The target was a DUF4164 domain-containing protein from Azospirillum.

Target sequence: MAERDQRNQELSALLERVGEQNRLLRQALDEQDRRIRSLEGEVAEQARVLQAIQWDLADSGRPEDAGRTLLSLSARVQLIDDALTDLRLASLERSGTR

Starting minibinder sequence: SDEETIERLQERAQELIERAESIEEKIERRRRSGSSDTEEAEEILEEIADFLEDLAEFYDDVFEFIEAIRAA

Backbone model:
Amino acid sequence: MAERDQRNQELSALLERVGEQNRLLRQALDEQDRRIRSLEGEVAEQARVLQAIQWDLADSGRPEDAGRTLLSLSARVQLIDDALTDLRLASLERSGTR
Amino acid sequence: SDEETIERLQERAQELIERAESIEEKIERRRRSGSSDTEEAEEILEEIADFLEDLAEFYDDVFEFIEAIRAA
């Protein structure tokens, strides 16, 4: 009787642990999906802004007006680079757990 | 492989960041000196156009990567 109760407790603990692992995996997949959508939105926004900048520079002919915009674009590229790093790390977490 | 694609995209991102900073430094130096050299201005505008074209290609490739990982 005591030995069967011990095994039932061990089985319950295992099921609880598997359930927790499943929850964590689902949470990680949801977060990766959010990161992918955020990256897509950022790139779409910057592609639209880029077209407007190309038009304005062709019309203006003045490089002095571009400096702040170039720095803004480089900061946005850094955000895309950061998002790519996050995707890479999230992928490693899903495949690299022991 | 996806990891190799990410690394290549990140290398291009860093190159673009460095080019934007370099062009901005040329713009700022010209502004501080009060230069009105039209040949210099045309060269800077060409560098900006090349940067913007390469940036547009980078955005397209990030989109292609996103679509590829969604299809998998």
């Amino acid at each position: 009787m005591a030995e069967r109760d011990q095994r039932n407790q061990e089985l319950s603990a295992l099921l609880e642990r598997v359930g927790e692992q499943n929850r964590l995996l689902r949470q990680a997949l949801d977060e990766q999906d959010r990161r992918i959508r955020s990256l897509e939105g950022e790139v779409a926004e910057q592609a639209r802004v880029l077209q407007a900048i190309q038009w304005d520079l062709a019309d203006s002919g003045r490089p002095e007006d571009a400096g702040r915009t170039l720095l803004s674009l480089s900061a946005r590229v850094q955000l895309i680079d950061d998002a790519l790093t996050d995707l890479r790390l999230a992928s490693l977490e899903r495949s690299g757990t022991r | 492989s996806d990891e190799e694609t990410i690394e290549r995209l990140q290398e291009r991102a860093q190159e673009l960041i460095e080019r934007a900073e370099s062009i901005e430094e040329k713009i700022e130096r010209r502004r501080r000196s009060g230069s009105s050299d039209t040949e210099e201005a045309e060269e800077i505008l060409e560098e900006i156009a090349d940067f913007l074209e390469d940036l547009a290609e980078f955005y397209d490739d990030v989109f292609e990567f996103i679509e590829a990982i969604r299809a998998a």

All structures and effects on binding described here were computed, not measured.

The mutant Ile48Val/Ala49Tyr/Leu55Val was predicted to bind better than the starting design and became the reference. Binder Ala49 had lacked a steady partner, whereas tyrosine lay against target Leu57 and hydrogen-bonded to the backbone of Leu57 and Ala58. Binder Val48 kept target Leu70 and added Leu57 and Ala66, while Val55 kept target Leu50 but lost Leu73. The tyrosine's reach plausibly helped, although its contribution was not isolated.

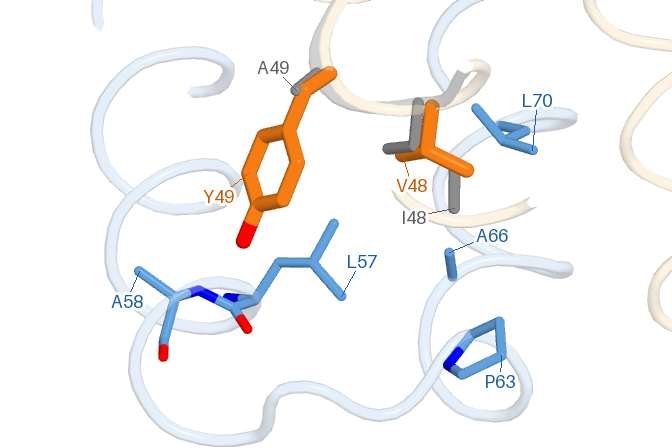
Ile48Val and Ala49Tyr are shown with old side chains in gray, new ones in orange, and target residues including Leu57, Ala58, Ala66 and Leu70 in blue. Here and below, any dashes link polar atoms that lie close in one sampled model; a bond that most other predictions lack is treated as absent in the text.

Glu3Thr/Phe63His/Ile66Ala was predicted to be neutral and was not kept. Binder Thr3 met target Arg88, but His63 gave up most of the phenylalanine's packing against target Glu40, Val43 and Ala44, and Ala66 no longer reached target Leu39. Either these hydrophobic contacts mattered little, or gains elsewhere offset their loss.

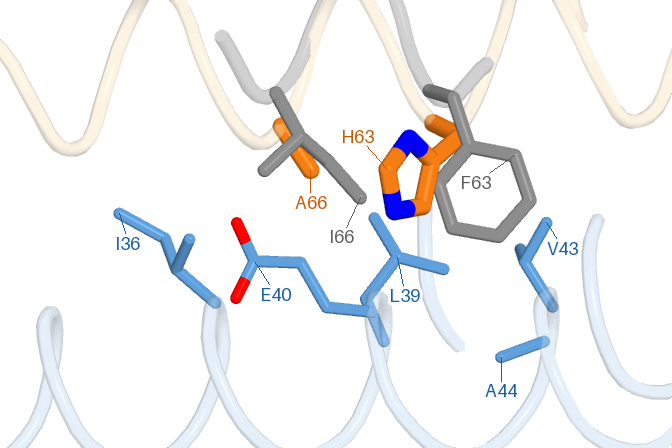
Phe63His and Ile66Ala are shown beside target Leu39, Glu40, Val43 and Ala44.

Leu45Ala/Tyr49Ala/Ala56Phe ranked far worse than the reference. Alanine at binder position 45 retained target Pro63 but lost Leu57 and Gly61, and removing Tyr49 erased its packing and its hydrogen bonds to the target backbone. Binder Phe56 gained a hold on target Leu50, apparently too little to make up for uncovering the end of the target helix and the adjoining loop.

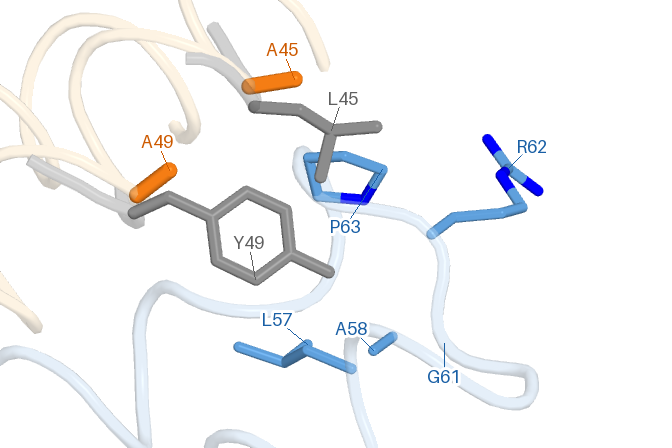
Leu45Ala and Tyr49Ala are shown with target Leu57, Ala58, Gly61 and Pro63.

Gln10Glu/Leu45Tyr/Val48Ile was expected to be a weaker binder. Binder Gln10 had hydrogen-bonded to target Asp81, Thr85 and Arg88. Glutamate formed a salt bridge with that arginine, but it lacked the amide's hydrogen-bond donor and brought a negative charge close to Asp81, a likely penalty. Binder positions 45 and 48 also both lost target Leu57.

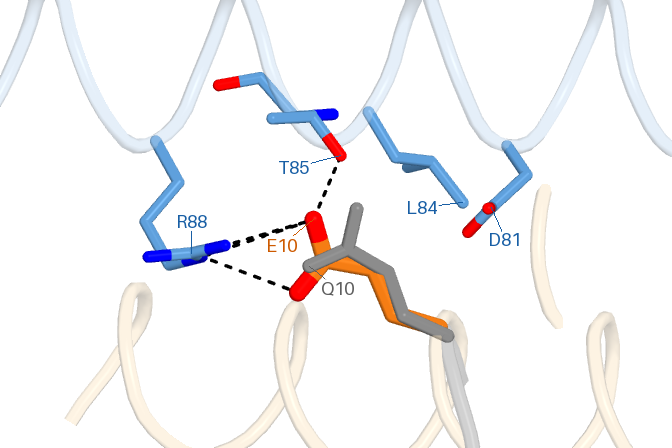
Gln10Glu is shown among target Asp81, Leu84, Thr85 and Arg88.

Leu9Phe/Glu24Ala/Ala56Val scored far below the reference. The complex could not be modelled reliably, so no new contacts could explain the result. In the reference, binder Glu24 had rested against target Gly67 and Leu71, while binder Leu9 and Ala56 had only grazed the target.

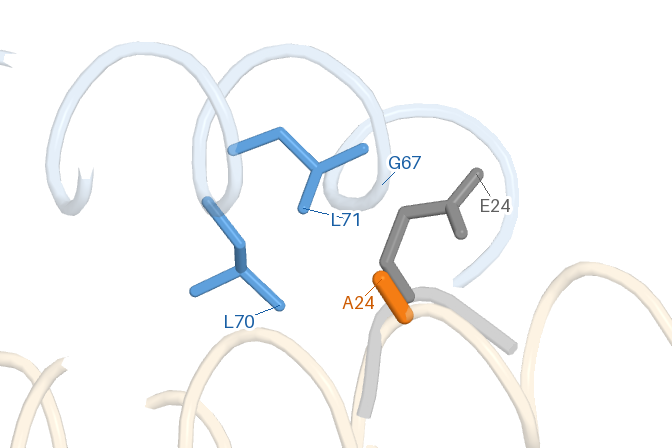
Glu24Ala is shown near target Gly67, Leu70 and Leu71.

Glu3Ile/Ala13Val/Phe58Met was predicted to be beneficial, and these mutations joined the earlier three in a new reference. Binder Glu3 had scarcely reached target Leu92, whereas isoleucine packed against Arg88, Ser91 and Leu92. Binder Val13 added target Val77 to the existing contact with Asp81, although Met58 held target Ile80 more loosely than phenylalanine had. Added nonpolar surface along the binder's first helix probably outweighed that loss.

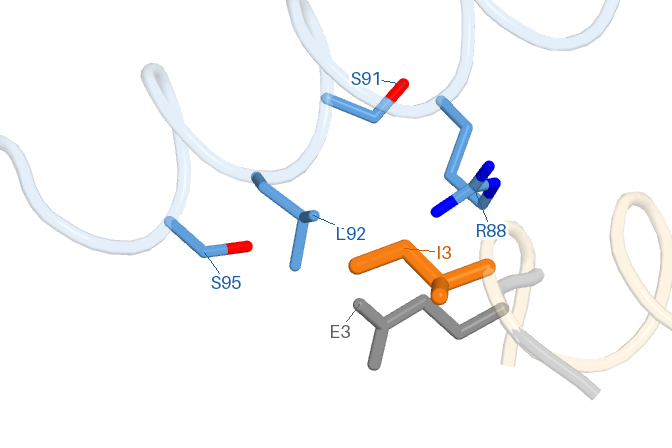
Glu3Ile is shown against target Arg88, Ser91 and Leu92.

Ile3Leu/Val48Ala/Glu53Lys was predicted to bind far worse than this new reference. The differently branched binder Leu3 lost target Ser91, Ala48 surrendered the valine's packing against target Ala66 and Leu70, and Lys53 found no lasting partner. Binder Tyr49 also lost its hydrogen bond to target Leu57. Looser packing at several sites may have added up.

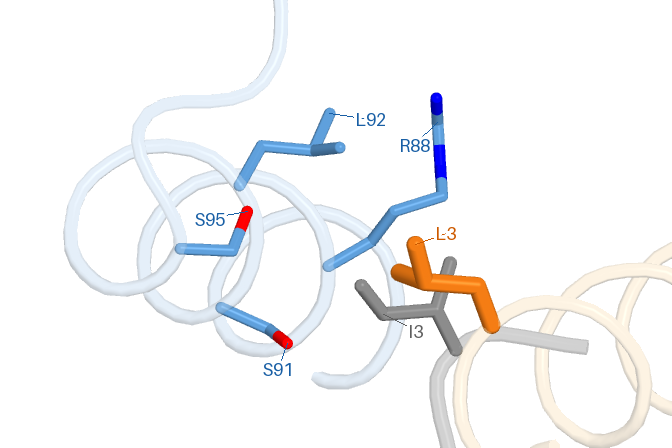
Ile3Leu is shown with target Arg88, Ser91 and Leu92.

Glu7Tyr/Leu45Phe/Phe63Tyr was predicted to be strongly deleterious. Binder Tyr7 made less contact with target Arg88 than glutamate had, and could not complement its charge. Yet binder Phe45 met the same loop residues as leucine, and Tyr63 kept target Val43 while hydrogen-bonding to the backbone of Ala44. These modest differences did not explain so large a decline.

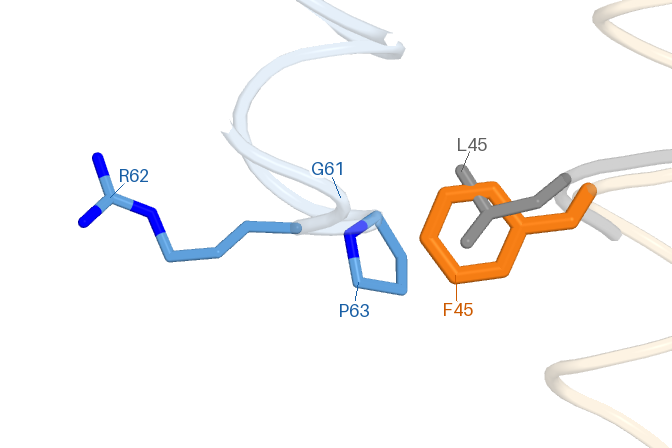
Leu45Phe is shown beside target Gly61, Arg62 and Pro63.

Ile3Leu/Phe51Met/Ile66His ranked far worse. No trustworthy binding arrangement emerged, leaving the cause uncertain. Binder Phe51 had covered target Leu70 and Leu73, and Ile66 had touched target Ile36, Leu39 and Glu40. A flexible methionine and a polar histidine may have suited these largely nonpolar patches less well.

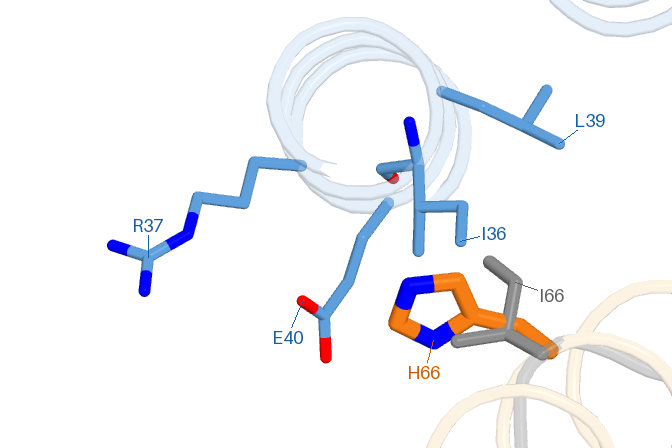
Ile66His is superimposed on the reference pose, beside target Ile36, Leu39 and Glu40.

Phe51Tyr/Ile66Met/Arg70Lys was expected to be a much weaker binder. Binder Tyr51 lost target Leu73, Met66 lost target Ile36, and the unchanged Phe63 came away from target Val43 and Ala44. Binder Lys70 preserved the salt bridge to target Glu40 and picked up Ile36. Since an earlier mutant had tolerated losses at binder positions 63 and 66, the hydroxyl introduced near the target's leucines was a reasonable suspect.

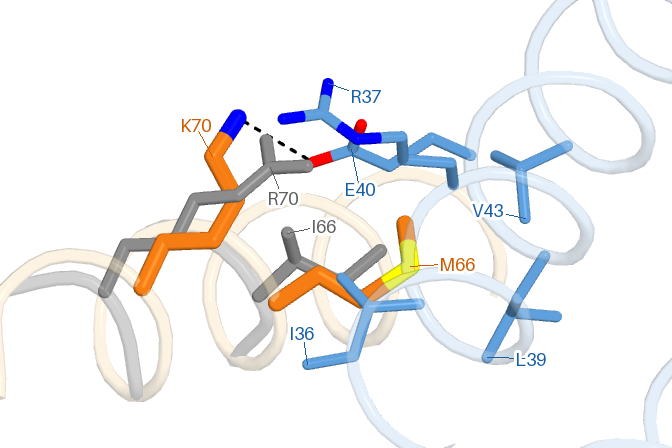
Ile66Met and Arg70Lys are shown with target Ile36, Leu39 and Glu40.

Glu7Lys/Ala20Pro/Phe63Leu scored about level with the reference, which was retained. Binder Lys7 still lay against target Arg88, suggesting that a negative charge was not essential there. Binder Leu63 kept target Val43 and exchanged Ala44 for Glu40. Binder Pro20 settled against target Leu70 and Ser74, perhaps offsetting the usual cost of proline within a helix.

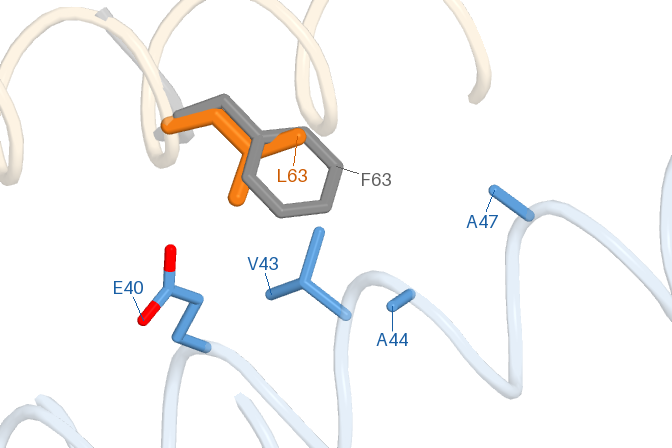
Phe63Leu is shown near target Glu40, Val43 and Ala44.

Tyr59His/Val62Ile/Phe65Tyr was predicted to bind worse. Binder Tyr59 had spanned both target helices, touching Val43, Gln46, Ala47, Leu50 and Ile80. Histidine gained a hydrogen bond to Gln46 but lost the last three of those partners, probably a poor exchange. Binder Ile62 added target Ile80, and position 65 remained peripheral.

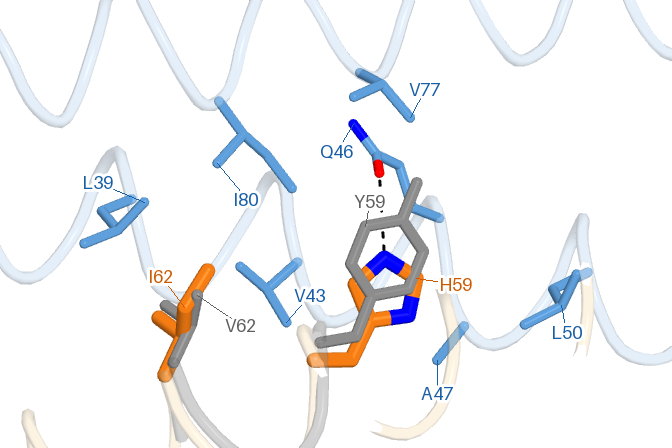
Tyr59His and Val62Ile are shown among target Val43, Gln46, Leu50 and Ile80.

Leu45Lys/Leu52Met/Arg70Lys scored below the reference. Binder Lys45 kept target Gly61 but lost Arg62 and Pro63. Binder Ala41 and Ile44 also left that proline, and Arg30 lost its salt bridge to target Glu64. Binder Met52 traded target Ile53 for Leu57, while Lys70 still paired with target Glu40. The pattern suggested that a charged side chain held the target loop less well than leucine.

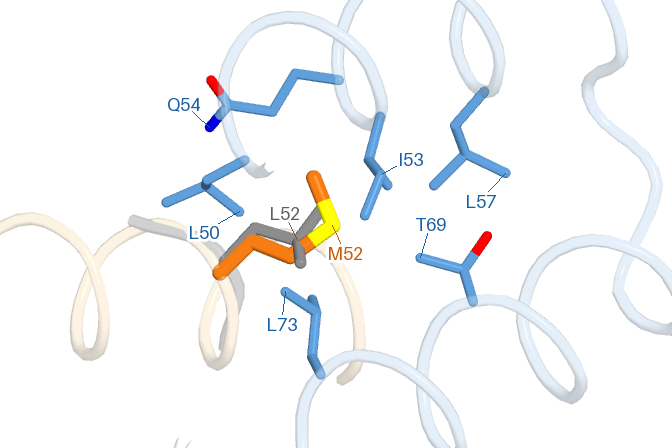
Leu52Met is shown with target Leu50, Ile53, Gln54 and Leu57.

Val13Ile/Leu45Tyr/Tyr59Asn was predicted to be strongly deleterious. Like histidine, asparagine at binder position 59 hydrogen-bonded to target Gln46 but lost Ala47, Leu50 and Ile80. Binder Tyr45 bonded to the backbone of target Leu57, while Tyr49 lost its hold on that residue, and Ile13 kept the valine's partners. Again, new hydrogen bonds seemed unable to replace broad packing.

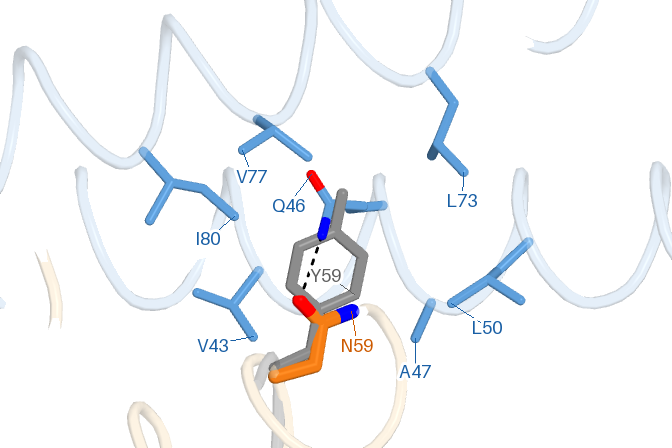
Tyr59Asn is shown among target Val43, Gln46, Ala47, Leu50 and Ile80.

Ile3Glu/Gln10Asn/Tyr49Ala ranked far worse than the reference. It yielded no dependable model of the complex, so only the former contacts offered clues. The mutations removed the binder's hydrophobic partner for target Leu92, shortened the amide that had reached target Asp81, Thr85 and Arg88, and deleted the ring beside target Leu57.

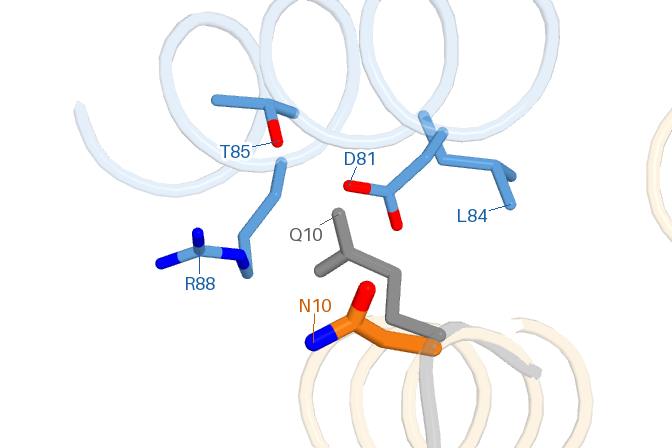
Gln10Asn is superimposed on the reference pose, near target Asp81, Thr85 and Arg88.

Ile17Ser/Ile23Trp/Val62Ile ranked about the same as the reference and was not adopted. Binder Ser17 replaced packing against target Val77 and Gln78 with a hydrogen bond to Gln78. Binder Trp23 kept target Leu70, Ile62 added target Ile80, and Tyr49 lost its hydrogen bond to target Leu57. Gains and losses may have cancelled.

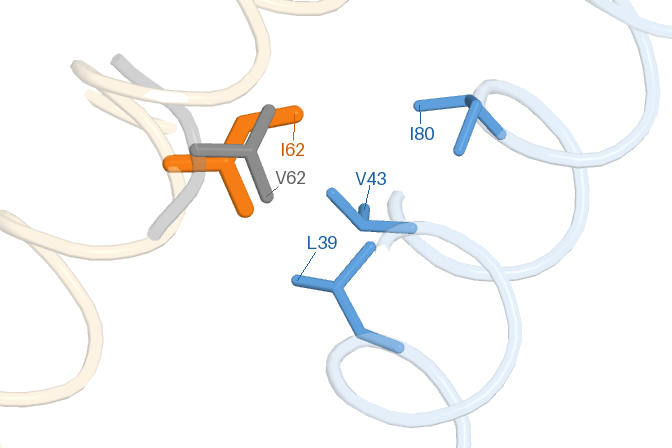
Val62Ile is shown beside target Leu39, Val43 and Ile80.

The best design overall carried Glu3Ile/Ala13Val/Ile48Val/Ala49Tyr/Leu55Val/Phe58Met. It was predicted to bind far better than the starting design, and its interface was modelled with confidence.

Final sequence: SDIETIERLQERVQELIERAESIEEKIERRRRSGSSDTEEAEEILEEVYDFLEDVAEMYDDVFEFIEAIRAA

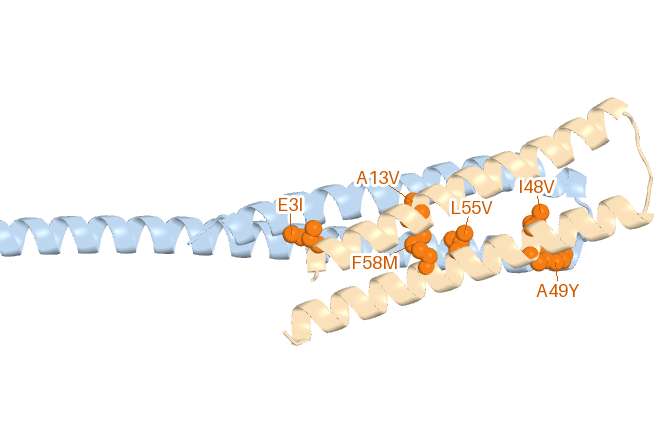
The final complex is shown with the target in pale blue, the binder in pale orange, and side chains that differ from the start as orange spheres.

Taken together, the predictions favored a largely hydrophobic binder face covering both target helices and the loop between them. Because mutations always came in groups, preferences at single positions remained inferences. On the binder's first helix, the favored residues were the branched, nonpolar Ile3 and Val13, facing target Leu92 and Val77, and a long neutral amide, Gln10, among target Asp81, Thr85 and Arg88. On its second helix, they were Leu45 against the target loop, Val48 and Phe51 against target Leu70, Tyr49 on target Leu57, and the large ring of Tyr59 across both target helices. Binder Arg30 and Arg70 supplied salt bridges to target Glu64 and Glu40.

Binder positions 17, 20, 23, 62 and 63 appeared to tolerate some variation. The predictions disfavored mutants that replaced binder Leu45 or Phe51, cut position 48 or 49 back to alanine, or put an acidic or shorter side chain at position 10. At position 59, they favored keeping broad aromatic packing over trading it for a smaller polar residue's hydrogen bond.